User: The target is a Mycobacteriales protein containing a PEP-utilising enzyme mobile domain, and the binder is an antibody Fv.

Target sequence: MTETWTPAGTGAFVSGTEPVEGTVVEIKTTEDVLPLFDDCPSDLIVLLHTSGGTILSPLFSDIKGVISTVGGKGSHVAILSREFGIPCVMGAELSDEALNGRHVRIETDGSVRVAG

Starting design: VH: QVQLVQSGAEVKKPGSSVKVSCKASGGTLSNYWISWVRQAPGQGLEWMGGIIAIIGFANYAQKFQGRVTITADESTSTAYMELSSLRSEDTAVYYCARGPIEDDFDLAGMDVWGQGTLVTVSS VL: AIRMTQSPSSVSASVGDRVTITCRASQGVYKFLAWYQQKPGRAPKLLISTASNLESGVPSRFSGGGSGRGFTLTISSLQLEDFATYYCQQYLEFPFTFGQGTKVEIK

Modelled complex:
């Protein structure tokens, strides 16, 4: 079966060379980070509403992609993403659709699509 | 005026463990990360690891992975560092230090330091 | 881990001298760089964060500069209380790492 992709948003593609797919975990507070150290999805895409990244730095070898609704290519999380070669979209303007737990695709033009 | 007060000096034999405490006085560990930094005689500073106390997350330098355990008890505002399988090279002053956690999930520099705890490992 | 290298290892100077200490990172750390002062028998004291941000209570003769991989700490007019060892530290990513230190001694 061919999967259907719906536009979910767009931002600045500041890291990576290829598209990536994965399961979104939305991080709103520092407490949302802790479960990822115990049980990290194999296809993790992190959705942030901040531009800092120190707390996430131990996870970067396991993260497949990063989406942040703020910041740009000079932001801490973008810097870490480039160090680890991870697709990263910054300043994303997302649709009203809730993305937490959803399967998404980050395109190299900075578009984000969600699976139906 | 927060102060970090560490437990007293210890003399240990090779192969044993040491547990150093670090109590926040006049403040709390909440909203701070706590680092442990050691300094061997005549040597520089070496970061061992740290903990984000509010969520209980600890991260360790690779050199100490498997030998160091860092914990925090928010009810007593106390952090702990335990180093096992001690060797003579572990003789050092052990410092705890804290830094604020910034609103954007970044960690800041270590702005308050404990007085240090001398651990001597001798056979 | 990101290696931090300081130079010089030591410097002999007189009161009133301008002293510059260099810190170089093995990879870019942008502005996530702190400077500490340590006197013998004492805990380190934070002087500068974010490469150039002077901590409260630190004399204005101290200044920090640089970004990316190369950083400096400058003392514009050395005072007696400034004879100490100085460390840089990156805090971009775990594990955090220190430079090996620069000892500022009386000539």

What is the site like?

Reply: It is largely helical. Target T30, T50, G52, T54 and I55 face VH, while target H76, I79, L80 and E83 lie toward VL. Numbering is sequential along each chain, and binder residues carry VH or VL. Every structure and outcome here is computed rather than measured. Each design builds on the parent, the best so far.

User: Is VL F32→L a gain-of-binding edit?

Reply: No, it is predicted to lose binding. The parent's CDR-L1 phenylalanine rests against target H76. With leucine, the complex cannot be modelled reliably, so the ring may help seat the antibody.

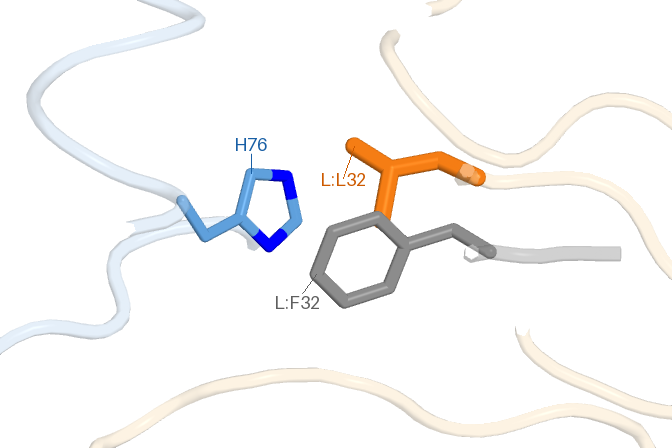
VL F32→L beside target H76, with the old side chain gray, the new one orange and the target blue. These views use one predicted model apiece and draw its polar contacts as dashes; the text goes by what most predictions agree on, which may be fewer bonds.

User: Does VH W33→F impair binding?

Reply: No, predicted binding improves, and this becomes the parent. Neither ring at this CDR-H1 position touches the target consistently, and VH D106 loses a hydrogen bond to target T54, so the contacts leave the gain unexplained.

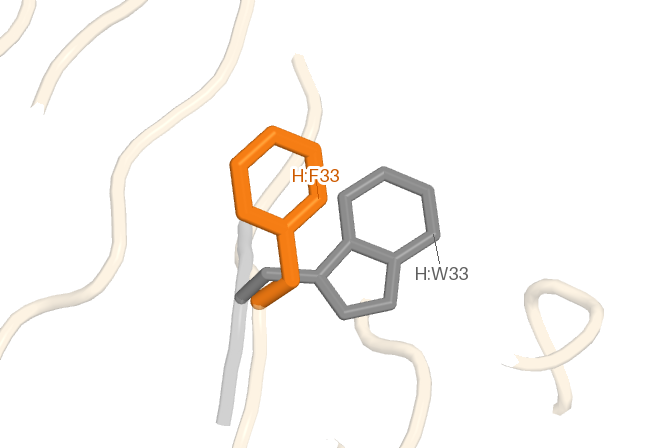
VH W33→F, with no target residue near enough to draw.

User: Rate VH I55→P with VL L92→Y and F94→W for affinity.

Reply: Strongly negative, by prediction. In the parent, VH I55 meets target T30 and E31, VL L92 meets target H76, I79 and L80, and VL F94 meets target T54, S57 and P58. The design finds no dependable placement. Proline might distort CDR-H2, or larger rings might crowd CDR-L3, but their effects cannot be separated.

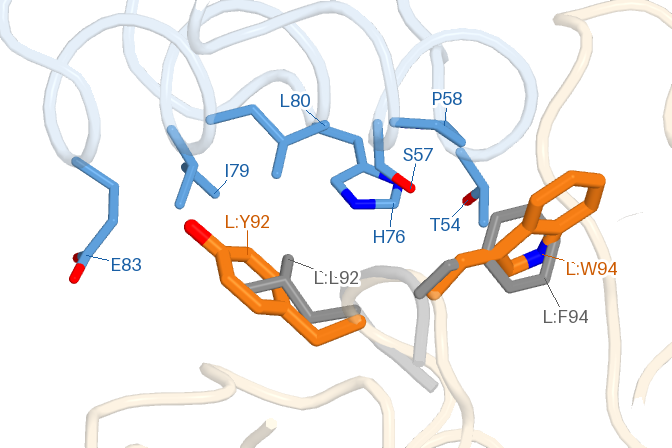
VL L92→Y and F94→W with target T54, P58, H76 and L80.

User: Is VL E93→M harmful or helpful?

Reply: Helpful in the modelled complex, and it is kept. The CDR-L3 glutamate sits near the similarly charged target E83, whereas methionine lies against target L80 and E83. It probably replaces repulsion with nonpolar contact.

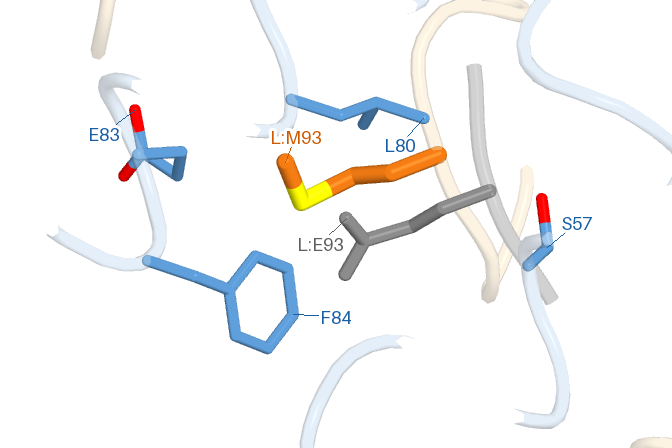
VL E93→M among target S57, L80, E83 and F84.

User: Quick check on VH N31→W: gain, loss, or wash?

Reply: A predicted loss. The CDR-H1 asparagine hydrogen-bonds to target T30, while tryptophan finds no lasting contact. A small polar group seems more useful here than bulk.

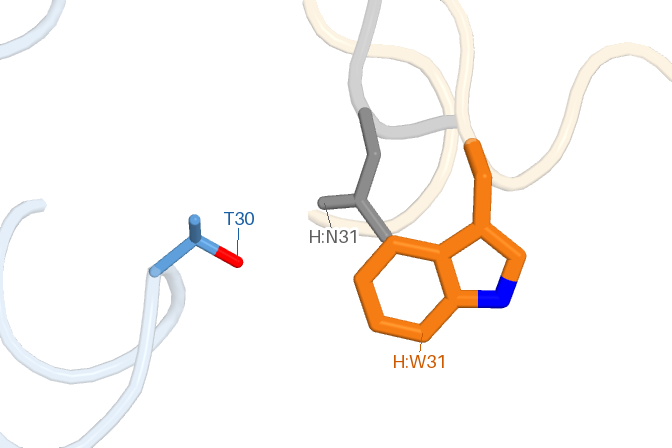
VH N31→W near target T30.

User: Verdict on VL Q27→H?

Reply: Detrimental, as computed. Glutamine in CDR-L1 hydrogen-bonds to target E83, which histidine only grazes. The stiffer ring may be unable to place its donor as well.

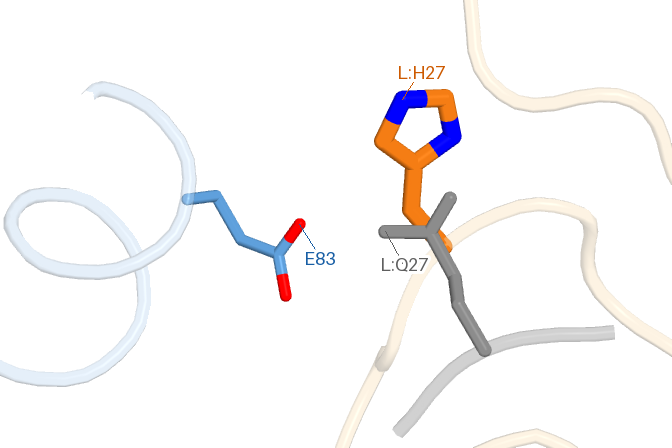
VL Q27→H beside target E83.

User: Does VL F32→V count as a gain?

Reply: No, expected binding falls. In this parent, phenylalanine spans target H76 and I79. Valine keeps only H76, probably because it is too short to cover both.

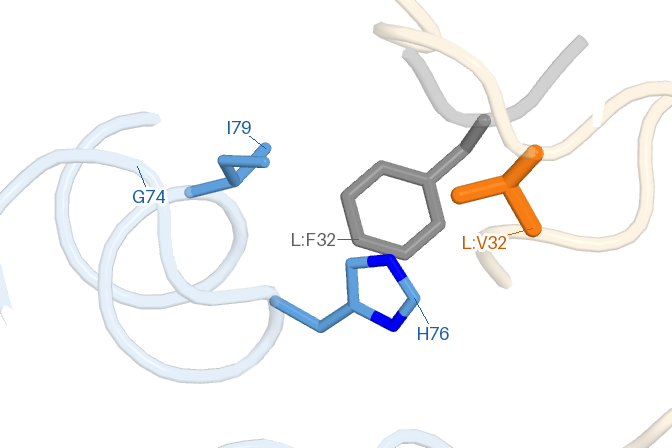
VL F32→V with target G74, H76 and I79.

User: Does VL F32→M impair binding?

Reply: Yes, predicted binding is impaired. Methionine also keeps target H76 and loses I79, despite its length. With leucine and valine faring worse too, the position appears to prefer a flat aromatic face.

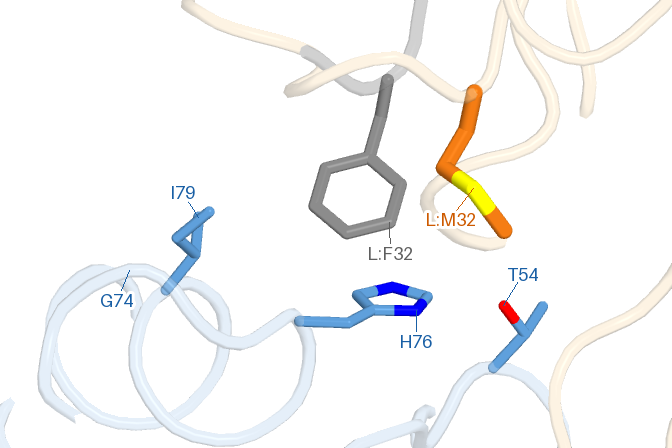
VL F32→M with target T54, G74, H76 and I79.

User: Is VL L92→F positive, negative, or null for affinity?

Reply: Positive, the prediction suggests, and it carries forward. Both residues hydrogen-bond through their backbone to target H76. Leucine's side chain reaches only target I79 in this parent, while phenylalanine covers H76, I79, L80 and E83. Its broader surface plausibly fits this helix better.

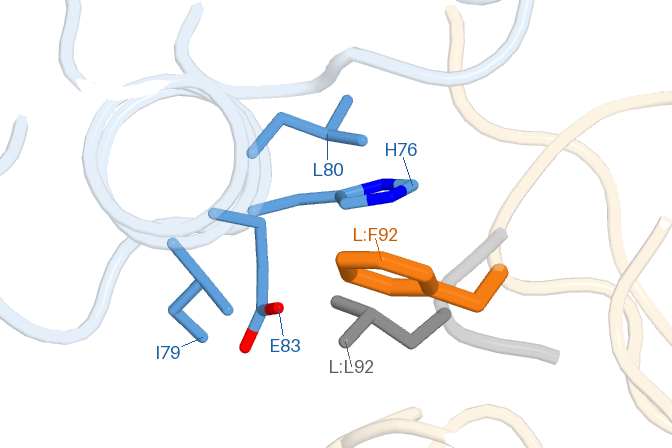
VL L92→F against target H76, I79, L80 and E83.

User: Does VL Y30→M help or harm the complex?

Reply: It is predicted to help, and joins the parent. Tyrosine in CDR-L1 touches target I79, and methionine adds H76, perhaps through its flexibility. CDR-H3 also shifts: VH F105 gains backbone hydrogen bonds with target T54 and I55, while VH D104 and D106 lose contacts. The benefit may therefore not be purely local.

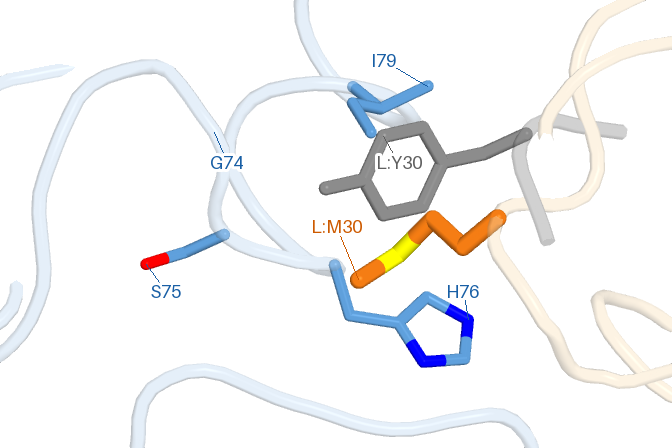
VL Y30→M near target G74, S75, H76 and I79.

User: VH D104→K and D106→L with VL F92→Y: gain, loss, or wash?

Reply: A large computed loss. VH K104 loses the aspartate's contact with target T50, and its backbone bond moves from target G53 to G52. VH L106 presses against target G52 and H76, which the aspartate only brushes in this parent. VL Y92 loses target I79 and a backbone bond to T54. Making CDR-H3 more positive may hurt, but no edit can be singled out.

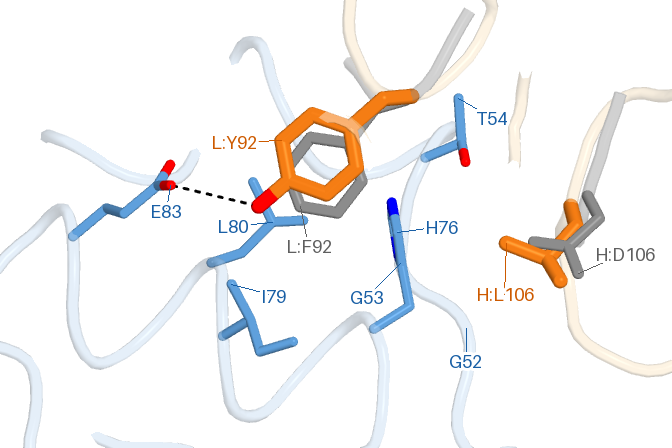
VL F92→Y and VH D106→L with target G52, T54, H76 and I79.

User: Your verdict on VH F105→N?

Reply: Detrimental to predicted binding. This CDR-H3 ring nestles among target I27, T29, T30, T50, I55 and L56, with backbone bonds to T54 and I55. Asparagine offers only a hydrogen bond to target T30, apparently a poor exchange for so much nonpolar packing.

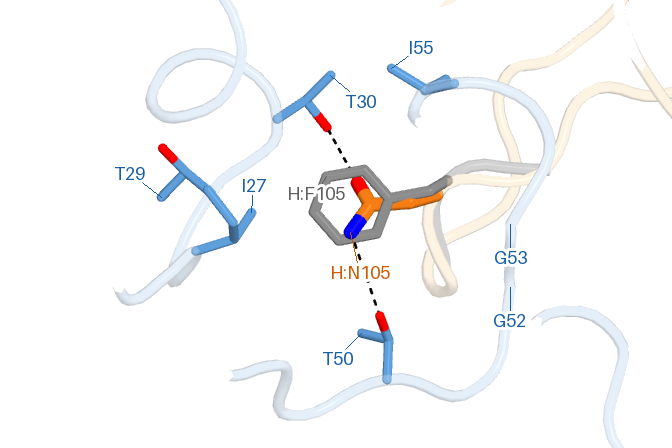
VH F105→N among target I27, T29, T30, T50 and I55.

User: Should VH L107→K be considered a gain?

Reply: No, predicted binding drops sharply. The CDR-H3 leucine lies against target T54 and I55, and with lysine no trustworthy complex emerges. Burying a charge against that surface is probably costly.

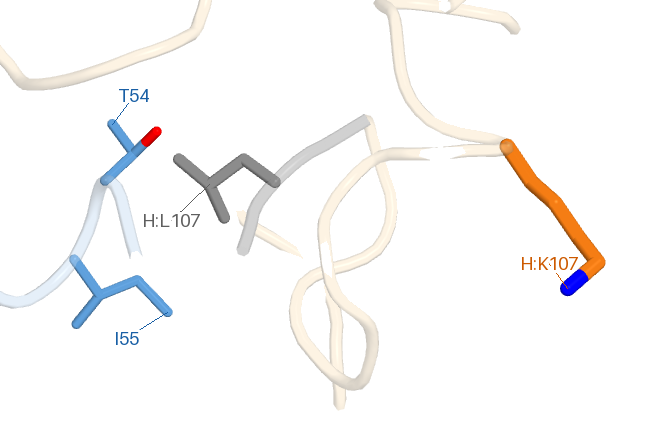
VH L107→K laid onto the parent's pose, beside target T54 and I55.

User: Do VL K31→D, Y91→N and F94→L together impair binding?

Reply: No, modelled binding improves, and all are kept. VL position 31 has no stable target contact either way, and VL N91 retains the backbone bond to target T54. VL L94 keeps target P58 and the backbone bond to S57, but leaves T54. Elsewhere, VH D106 gains hydrogen bonds to target T54. That may contribute, though no individual edit can take the credit.

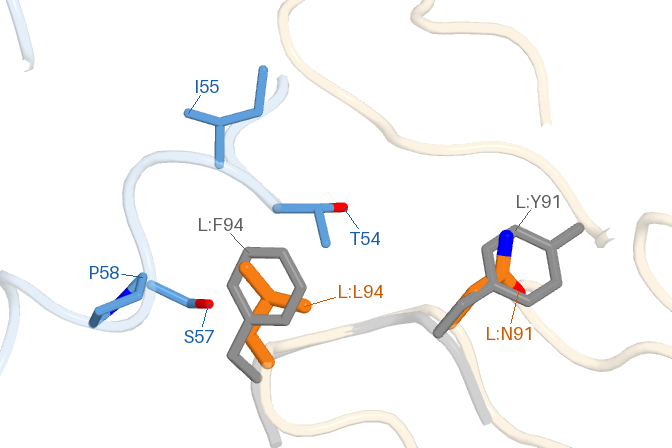
VL F94→L and Y91→N with target T54, I55, S57 and P58.

User: Rate VH I54→T, I101→V and G109→A for affinity.

Reply: Expected to be roughly null, so the parent stays. VH positions 54 in CDR-H2 and 109 in CDR-H3 make no persistent target contact before or after. VH I101 skims target I55, and valine skims T30 and I55. These modest changes seem too peripheral to matter together.

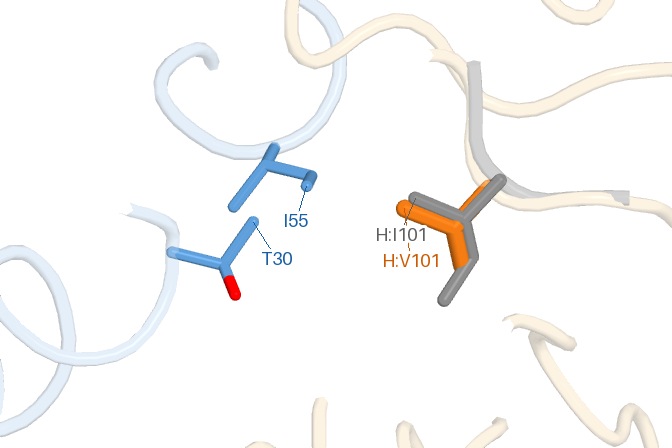
VH I101→V near target T30 and I55.

User: Is VH D104→V harmful or helpful?

Reply: Harmful, by prediction. Aspartate sits against target G52, whereas valine meets T29 and T50, and VL Q27 loses touch with target E83. The branched side chain may shift CDR-H3 unfavorably, but the contacts give no clear cause.

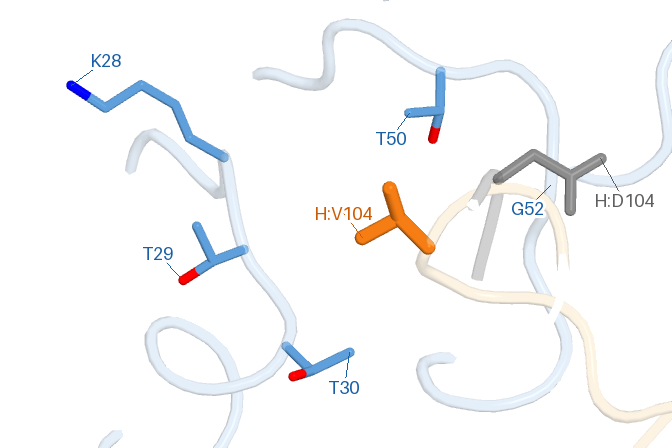
VH D104→V with target T29, T50 and G52.

User: Quick check on VH I55→Y: gain, loss, or wash?

Reply: A predicted wash, so isoleucine stays. Tyrosine keeps target T30 and E31 and adds L34, but VH D106 loses hydrogen bonds to target G53 and T54. These changes may offset each other.

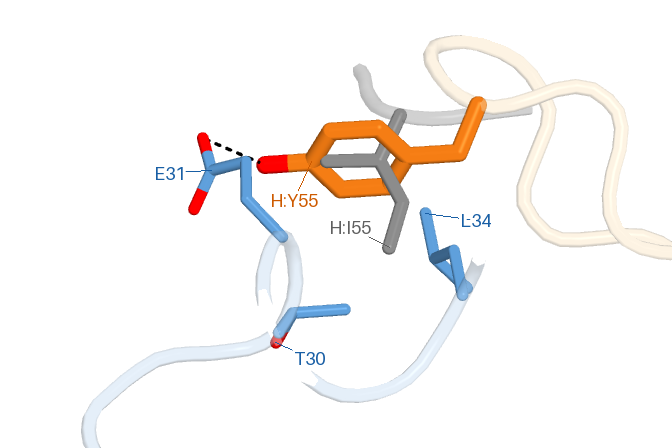
VH I55→Y beside target T30, E31 and L34.

User: Which design is best overall?

Reply: The one carrying VH W33→F and VL Y30→M, K31→D, Y91→N, L92→F, E93→M and F94→L. It is predicted to bind far better than the start, with a confidently modelled interface.

Final design: VH: QVQLVQSGAEVKKPGSSVKVSCKASGGTLSNYFISWVRQAPGQGLEWMGGIIAIIGFANYAQKFQGRVTITADESTSTAYMELSSLRSEDTAVYYCARGPIEDDFDLAGMDVWGQGTLVTVSS VL: AIRMTQSPSSVSASVGDRVTITCRASQGVMDFLAWYQQKPGRAPKLLISTASNLESGVPSRFSGGGSGRGFTLTISSLQLEDFATYYCQQNFMLPFTFGQGTKVEIK

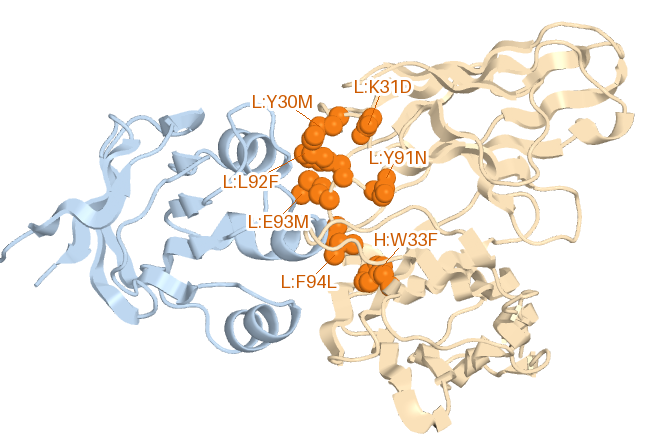
The whole final complex, with the target pale blue, the binder pale orange and side chains that differ from the start as orange spheres.

User: What does this target want from a binder?

Reply: The predictions favor a hydrophobic CDR-H3 anchor, with aromatic VH F105 among target I27, T50, I55 and L56, and aliphatic VH L107 on target T54 and I55. Alongside, they favor keeping VH D104 and D106, the latter hydrogen-bonding to target G53, T54 and H76. VH I52, I55 and F57 add nonpolar contact, and VH 31 prefers asparagine to tryptophan.

Along the target surface from H76 to F84, they favor phenylalanine at VL 32 and 92, flexible methionine at VL 30 and 93, and glutamine at VL 27. The CDR-L3 backbone supplies hydrogen bonds to target T54, S57 and H76.

They argue against a negative charge near target E83, lysine at VH 107, and giving up the rings at VH 105 or VL 32. Added bulk looks useful mainly where it widens contact without disturbing existing hydrogen bonds.